# Editing a minibinder against a Eubacterium DUF3427 protein

The binder covers a surface made mostly of loops, with a few residues contributed by helices and strands. It is largely polar, carrying hydroxyl, amide and basic side chains. It belongs to a DUF3427 domain-containing protein from Eubacterium, of which the sequence here may be a single domain.

Target sequence: MELIRDKMYTREEVHDILAPETNFTKNSGTWGLHGIVRISNTDDFVFFSTEGAQQGDHKFDESITKEGVLSWQSQPRHHLESKVIQTLIHHNELVNNIYFFWRKTKKDKYIYLGRLAYISHDPYKECPVYFKWQIIDWENK

Starting minibinder, 63 residues: GLREEAEERYEENYGEGSEGNEETAKLLKKLYPNIDFDDEDVDPDDIDLEEFFRKAVAYFLSQ

Co-folded model of the target and the binder:
Amino acid sequence: MELIRDKMYTREEVHDILAPETNFTKNSGTWGLHGIVRISNTDDFVFFSTEGAQQGDHKFDESITKEGVLSWQSQPRHHLESKVIQTLIHHNELVNNIYFFWRKTKKDKYIYLGRLAYISHDPYKECPVYFKWQIIDWENK
Amino acid sequence: GLREEAEERYEENYGEGSEGNEETAKLLKKLYPNIDFDDEDVDPDDIDLEEFFRKAVAYFLSQ
């Protein structure tokens, strides 16, 4: 089964497509709780974002331009030297995939918007680290 | 020490690479009783993971 742009998915459905050899537990573990999920034994990732998400006092201000440039924030615990952040900074979309999922509210399923290509990050900010990503095959809106 | 053991227990159950399990899903419900986790629409992404870490470690230390 293949991911289809603009189709809606639950976390479990995404897990069953991209990592069916592992177990999914709702509300637990990496796939059940995390917004940044590394696919086991790969350098591929899944990003789950909810519009207006907040963790404690931290609000995520994530946006997509008309050209499909995603402004995205890592987790508040991530430093520039964090292992996962260094992997993301060196992401090459010709070698590995990052699949981007977005939803408007926590009551909605996630919409698959496409794979990401690294554009840049702010080298002077961390906790969280700020990235710009190009959504691949984006159709201008 | 005991704190380090509690932190390891947290990482095994909730950290990167963990598959999780039903017992640890129950702990999340216990630590956040005002959130209805049985509602399919509630998303753990709204949980402050640093706060959850502290609560989970404190719970493990109390065992």
């Amino acid at each position: 089964m293949e991911l289809i742009r603009d189709k809606m998915y639950t976390r479990e459905e995404v897990h069953d497509i991209l990592a069916p050899e592992t177990n999914f537990t709702k509300n637990s573990g990496t796939w059940g709780l995390h917004g940044i999920v590394r696919i086991s034994n790969t350098d591929d990732f899944v990003f789950f974002s909810t519009e207006g998400a907040q963790q404690g006092d931290h609000k995520f201000d994530e946006s997509i331009t008309k050209e499909g440039v995603l402004s995205w924030q890592s987790q508040p615990r991530h430093h520039l030297e964090s292992k996962v952040i260094q992997t993301l900074i060196h992401h090459n979309e010709l070698v590995n995939n990052i699949y981007f999922f977005w939803r408007k509210t926590k009551k909605d399923k996630y919409i698959y918007l496409g794979r990401l290509a690294y554009i840049s990050h702010d080298p002077y900010k961390e906790c969280p680290v700020y990235f710009k990503w190009q959504i691949i095959d984006w159709e201008n809106k | 020490g005991l704190r380090e053991e509690a932190e390891e227990r947290y990482e095994e159950n909730y950290g990167e690479g963990s598959e999780g399990n039903e017992e640890t899903a129950k702990l999340l419900k216990k630590l956040y009783p005002n959130i209805d986790f049985d509602d399919e629409d509630v998303d753990p992404d709204d949980i402050d993971l640093e706060e959850f870490f502290r609560k989970a470690v404190a719970y493990f230390l109390s065992q």

All structures and binding outcomes here are computed predictions, and none comes from an experiment. Each candidate is made from the template, meaning the best design so far, and compared with it.

At the start, the loop after the binder's first helix lies along target Thr22, Asn23, Thr25, Ser28 and Thr30. The second helix meets target Asn27 and Ser28. In the next loop, binder Asp43 pairs with target Arg11 and Arg103, and binder Pro44 rests on target Leu33. Every edit is to the binder.

## Asp45 to Glu, Asp46 to Gln

Changing Asp45 to Glu and Asp46 to Gln is predicted to be deleterious. The aspartates make only glancing contact, the first with target Phe48, Thr50 and Gln55, the second with target Gln54 and Lys106. One edit lengthens an acid and the other removes a charge, but the candidate has no reliable placement to show which matters.

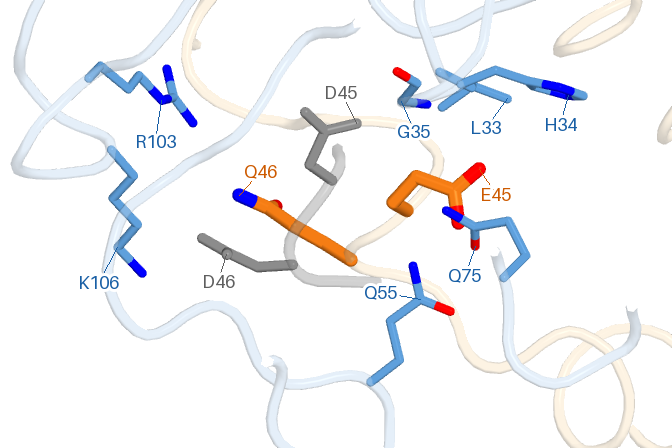
Asp45 to Glu and Asp46 to Gln, overlaid on the template pose, with old side chains gray, new ones orange and target residues, including Gln55, Arg103 and Lys106, blue. Each close-up shows one of several predicted models, with close polar atoms joined by dashes; the text goes by what most predictions agree on, which may be fewer bonds.

## Gly17 to Asp, Glu19 to Pro, Asp46 to Tyr, Val57 to Ile

With these four edits, the modelled interaction gets weaker. In the template, binder Gly17 hydrogen bonds to target Thr30, and binder Glu19 to target Asn23 and Thr25. Proline removes a polar side chain and a backbone NH, while losing glycine restricts the loop. Either could disturb these bonds, though the new pose is uncertain.

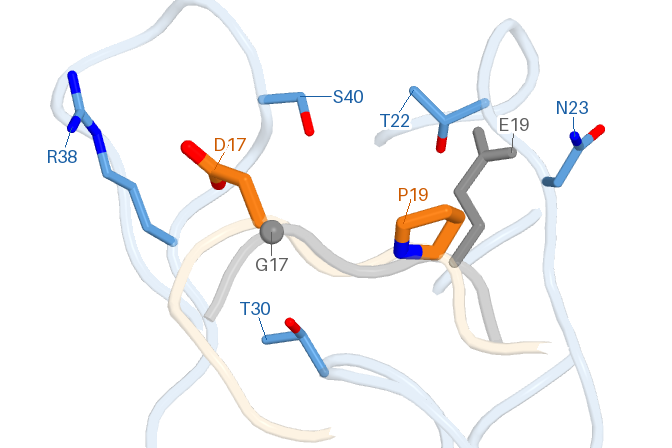
Glu19 to Pro and Gly17 to Asp beside target Thr22, Asn23, Thr30 and Arg38.

## Glu19 to Leu, Gly20 to Glu

Glu19 to Leu with Gly20 to Glu gives a predicted loss. Leucine cannot reproduce glutamate's side-chain hydrogen bonding to target Asn23, and a new side chain at binder position 20 may crowd target Thr25, Ser28 and Gly29. Both explanations are inferences, since the candidate does not dock convincingly.

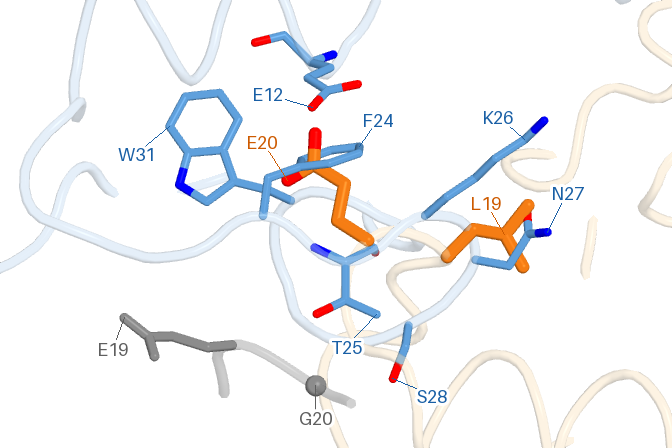
Glu19 to Leu and Gly20 to Glu, overlaid on the template pose near target Thr25, Lys26 and Ser28.

## Glu16 to Asn, Glu19 to Asp, Ile47 to Arg, Asp48 to Tyr

The modelled interface deteriorates under this combination, and no dependable pose emerges. The shorter Asp19 may fail to reach target Asn23. Binder Ile47 and Asp48 both lie by target Gln55, where their bulkier replacements could be awkward.

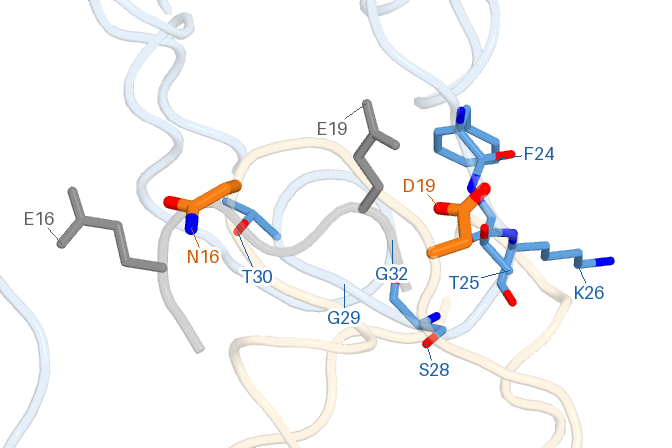
Glu19 to Asp and Glu16 to Asn, overlaid on the template pose near target Thr25, Ser28 and Thr30.

## Asn34 to Asp, Phe53 to Trp

Asn34 to Asp with Phe53 to Trp is predicted to be roughly neutral, so the starting design remains the template. Neither the loop asparagine nor the third-helix phenylalanine holds a lasting contact with the target. That fits the outcome, although the candidate's own placement is uncertain.

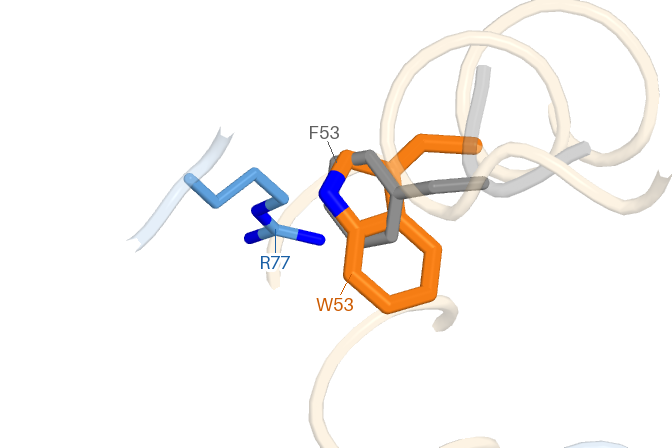
Phe53 to Trp, overlaid on the template pose, with target Arg77.

## Ala25 to Asp, Pro44 to Ala

With Ala25 to Asp and Pro44 to Ala, the modelled interface improves greatly, and this candidate becomes the template. In the second helix, Ala25 lies against target Asn27, whereas Asp25 hydrogen bonds to target Ser28. Ala44 keeps the contact with target Leu33 and adds a backbone hydrogen bond to target Asn27, plausibly because replacing proline frees the backbone and supplies an NH.

The binder also shifts. Its Glu19 leaves target Asn23, while its Glu11 gains a salt bridge to target Arg77, its Glu16 a hydrogen bond to target His78, and its Glu40 a backbone hydrogen bond to target Lys26. The predicted gain may owe much to this new seating, and neither edit can be credited alone.

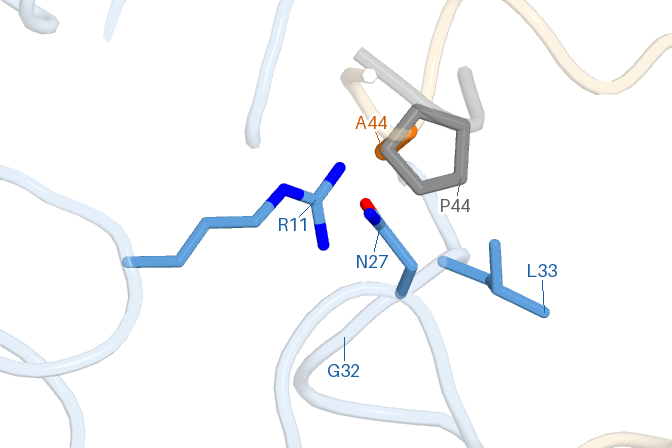
Pro44 to Ala among target Arg11, Asn27, Gly32 and Leu33.

## Tyr10 to Glu, Gly20 to Asp, Asp46 to Gln, Glu50 to Thr

This set is predicted to be very harmful. In the shifted template, binder Asp46 forms a salt bridge with target Lys106, and binder Glu50 forms one with target Arg77 while lying against Gln55 and Pro76. Neutral replacements give up both charge pairs. That is a plausible cause, but there is no trustworthy pose to check it against.

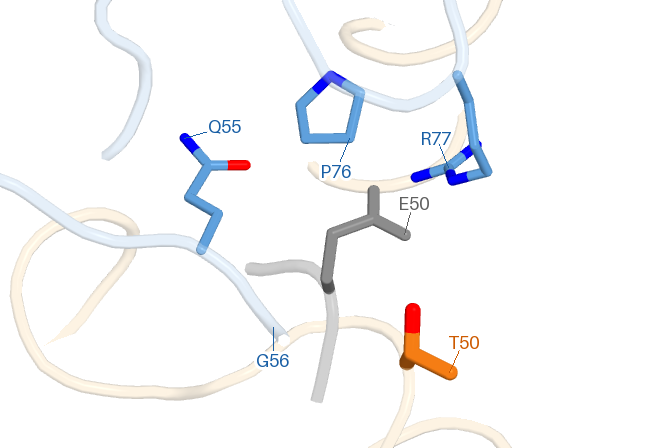
Glu50 to Thr, overlaid on the template pose by target Gln55, Pro76 and Arg77.

## Tyr14 to Phe, Phe53 to His

Tyr14 to Phe with Phe53 to His brings a large predicted loss and leaves the docking unresolved. Binder Tyr14 makes a backbone hydrogen bond to target His34, which phenylalanine could in principle keep. Binder Phe53 now leans on target Arg77, as histidine also might. The contacts do not explain so large an effect.

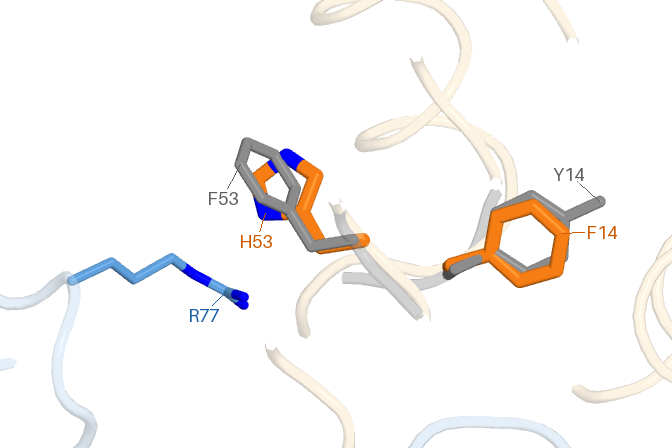
Tyr14 to Phe and Phe53 to His, with target Arg77.

## Gly15 to Leu, Ala44 to Leu, Asp48 to Asn, Glu50 to Gln

Here the modelled interaction gets much weaker, with no settled pose. Leucine may be too large where binder Ala44 meets target Asn27 and Leu33, and binder Gln50 cannot keep the salt bridge to target Arg77. The other edits are suspects too, since Gly15 bonds to target Thr30 and Asp48 to the backbone of target Gly56.

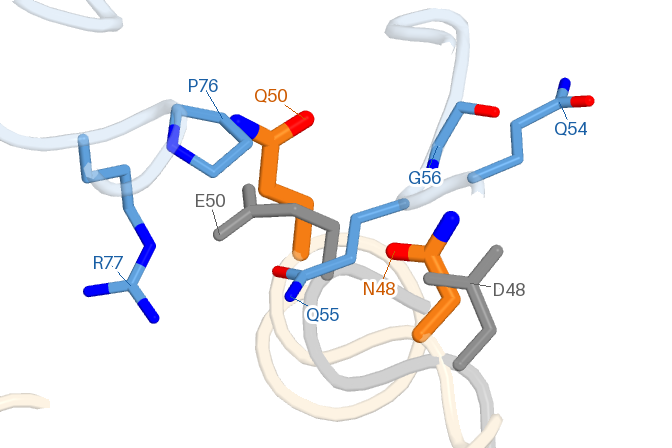
Glu50 to Gln and Asp48 to Asn, overlaid on the template pose by target Gln55, Gly56 and Arg77.

## Glu16 to Asp, Ser18 to Thr, Glu40 to Pro, Ala44 to Leu

Together these edits are predicted to be strongly deleterious. Binder Glu16 reaches target His78 and Val84, perhaps too far for aspartate. The other three positions make backbone hydrogen bonds to target Thr30, Lys26 and Asn27, respectively, which branching, rigidity or bulk could distort. The candidate cannot be placed reliably, so the cause stays open.

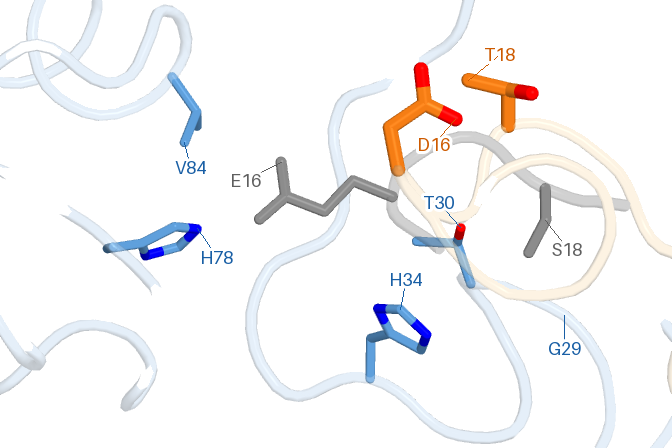
Glu16 to Asp and Ser18 to Thr, overlaid on the template pose near target Thr30, His78 and Val84.

## Ser18 to Gln, Asp45 to Leu

The modelled interface deteriorates sharply with Ser18 to Gln and Asp45 to Leu. Binder Asp45 hydrogen bonds to target Thr50 and pairs with target Arg103, and leucine can do neither. This seems the likelier problem, but without a clear pose, disruption of Ser18's backbone bonds to target Thr30 remains possible.

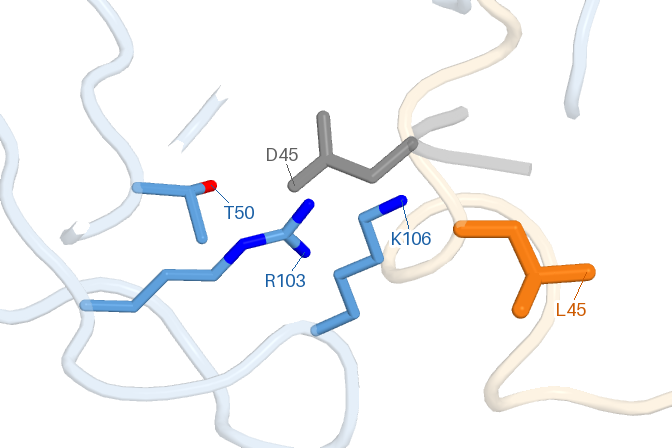
Asp45 to Leu beside target Thr50, Arg103 and Lys106.

## Asp41 to Met, Ala44 to His

A large predicted loss follows from Asp41 to Met and Ala44 to His. Binder Asp41 has no persistent partner on the target, so suspicion falls on the histidine ring crowding target Asn27 and Leu33. The docking is uncertain, however, and Met41 could alter the binder's loop.

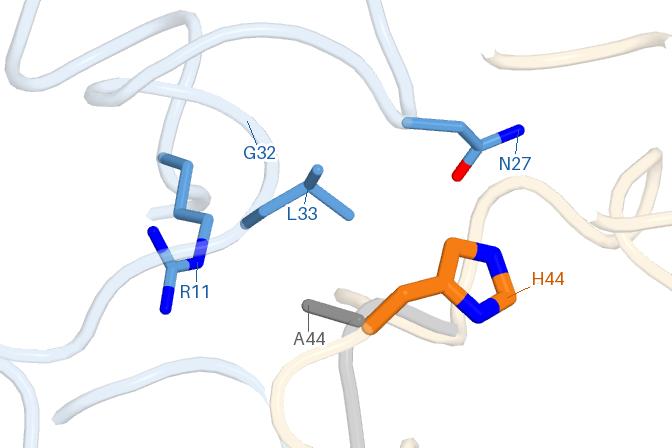
Ala44 to His among target Arg11, Asn27, Gly32 and Leu33.

## Gly17 to Asn, Glu50 to Phe

Gly17 to Asn with Glu50 to Phe is predicted to be beneficial, and both edits enter the template. Asn17 trades a backbone bond to target Thr30 for packing against target Arg38. In the third helix, Phe50 gives up the salt bridge but still covers target Gln55, Pro76 and Arg77, adding a backbone hydrogen bond to Gln55. An aromatic face may suit the proline ring and its flat neighbouring groups well enough to offset the lost charge.

Elsewhere, binder Tyr10 meets target Arg77, and binder Phe37 and Ile47 engage target Asn27, while binder Asp45 slips off target Lys106. The two edits share the result.

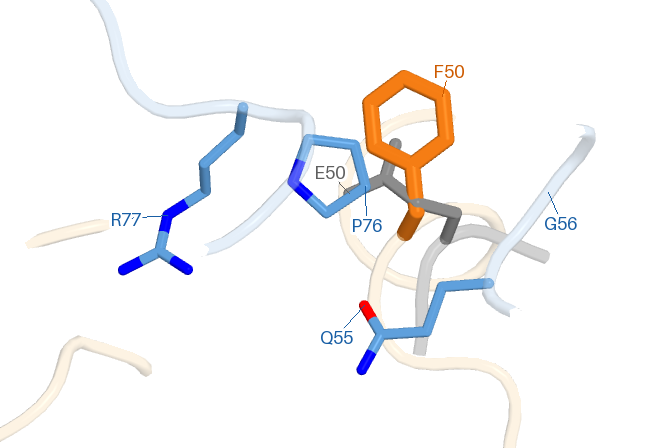
Glu50 to Phe beside target Gln55, Gly56, Pro76 and Arg77.

## Thr24 to Ser, Asn34 to Asp, Phe52 to Leu, Phe53 to His

The modelled interaction gets stronger, and all four edits are carried forward. Only position 53 contacts the target consistently: histidine keeps the packing against target Arg77 and adds a hydrogen bond to it. Binder Glu7 gains a salt bridge to that arginine as Tyr10 withdraws. Binder Glu16 and Ala44 settle against target His78 and Arg11, respectively, while binder Phe37 and Val42 lose backbone bonds to target Asn27.

The same histidine, paired earlier with Tyr14 to Phe, accompanies a large predicted loss. The difference may lie in the companion edits or in the changed template.

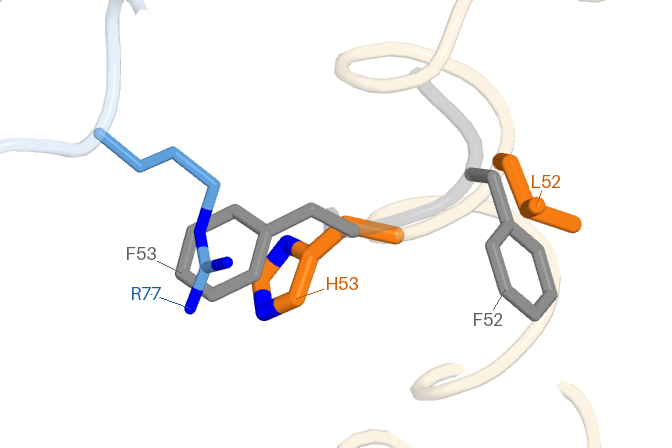
Phe53 to His and Phe52 to Leu, with target Arg77.

## Gly15 to Asn, Glu16 to Leu

Gly15 to Asn with Glu16 to Leu is predicted to be harmful. Asn15 gains a hydrogen bond to target His34, and nearby loop residues add bonds to target Thr30, Trp31 and Ser40. However, Leu16 abandons target His78 and Val84, and binder Glu11 loses its salt bridge to target Arg77. The new bonds apparently do not compensate.

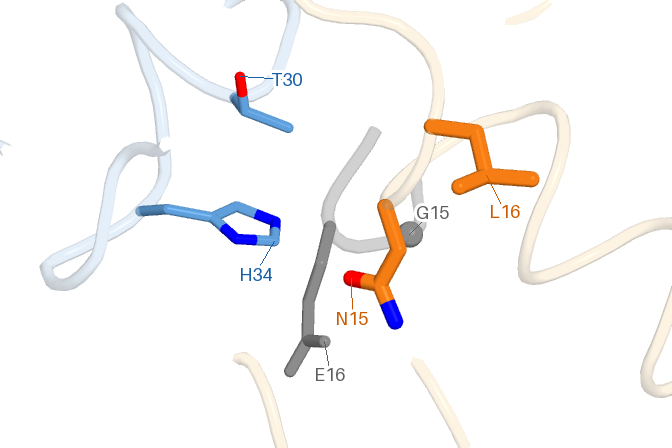
Glu16 to Leu and Gly15 to Asn near target Thr30 and His34, with the template overlaid on the new pose.

## Glu7 to Trp, Ala44 to Gln

With Glu7 to Trp and Ala44 to Gln, the modelled interaction becomes far weaker. Tryptophan cannot replace the salt bridge to target Arg77, and glutamine adds bulk beside target Arg11 and Asn27. Either could be responsible, as no credible pose separates them.

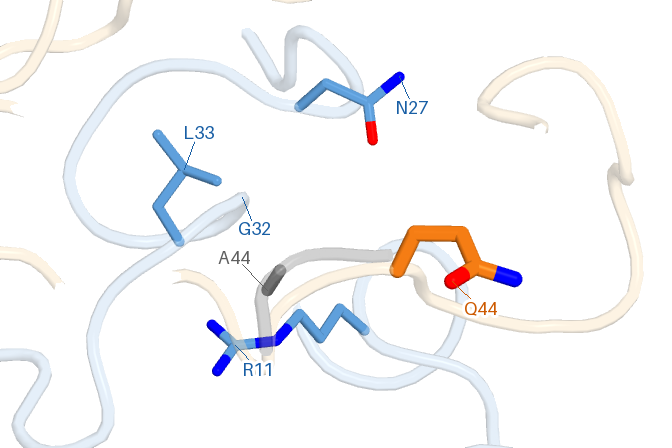
Ala44 to Gln among target Arg11, Asn27, Gly32 and Leu33.

## Tyr10 to Phe, Glu19 to Lys

Tyr10 to Phe with Glu19 to Lys is predicted to be highly deleterious. Either ring at position 10 only grazes target Arg77. Glu19 merely brushes target Gly29, whereas Lys19 gains a hydrogen bond to target Ser40. These contacts do not account for the outcome, although reversing a charge near a basic surface may be unfavorable.

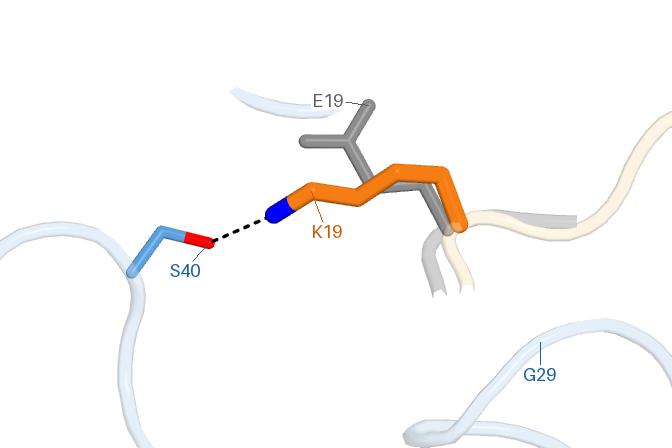
Glu19 to Lys near target Gly29 and Ser40.

## Tyr10 to Asn, Asn17 to Ser, Phe37 to Met, Phe50 to Met

Under these edits the modelled interface deteriorates severely. The first three positions touch the target only lightly in this template, but binder Phe50 spans target Gln55, Gly56, Pro76 and Arg77. Flexible methionine may be a poor substitute for its ring. The pose is undetermined, and removing three aromatics could also unsettle the binder's fold.

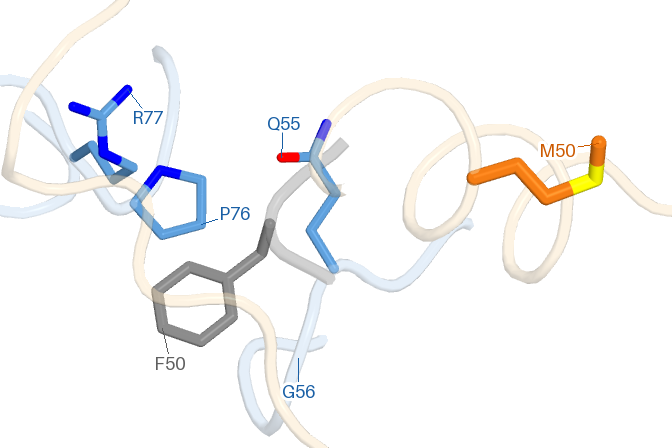
Phe50 to Met, overlaid on the template pose by target Gln55, Gly56, Pro76 and Arg77.

## The final design and what the target wants

The best design combines Gly17 to Asn, Thr24 to Ser, Ala25 to Asp, Asn34 to Asp, Pro44 to Ala, Glu50 to Phe, Phe52 to Leu and Phe53 to His. Its interface is modelled with confidence and represents a large predicted gain over the start.

Final sequence: GLREEAEERYEENYGENSEGNEESDKLLKKLYPDIDFDDEDVDADDIDLFELHRKAVAYFLSQ

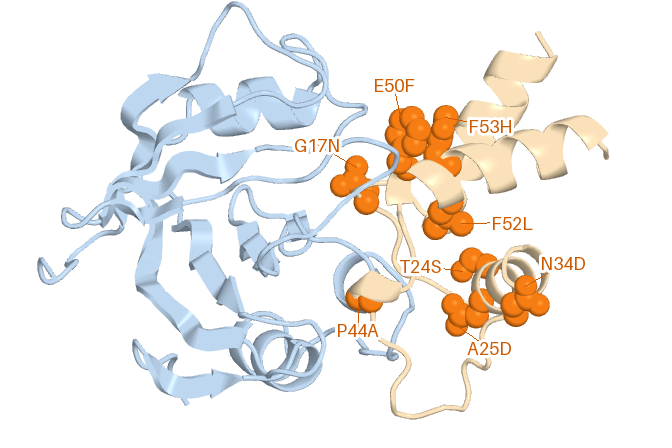
The whole final complex, with the target pale blue, the binder pale orange and side chains that differ from the start as orange spheres.

The predictions favor acids facing the target's basic residues: binder Glu7 and Glu11 at target Arg77, binder Asp43 and Asp45 at target Arg103, and binder Asp46 at target Lys106. Binder Glu16, Asp25 and Asp48 add hydrogen bonds to target His78, Ser28 and Gly56, respectively.

They also favor a small residue at binder position 44, in a loop that makes backbone bonds to target Lys26 and Asn27. Nearby, the binder's aliphatic Ile47 and Leu49 rest on target Leu33 and His34. In the third helix, the preferred combination is an aromatic ring at position 50 against target Pro76 and its neighbours, with a hydrogen-bonding ring at 53 beside target Arg77.

The predictions argue against bulk at binder position 44, leucine in place of the acids at 16 and 45, and threonine, glutamine or methionine at 50. They also suggest caution with binder Tyr14 and Glu19, whose replacements appear only in predicted losses. Every candidate carries several edits, so each of these preferences is an inference from combinations.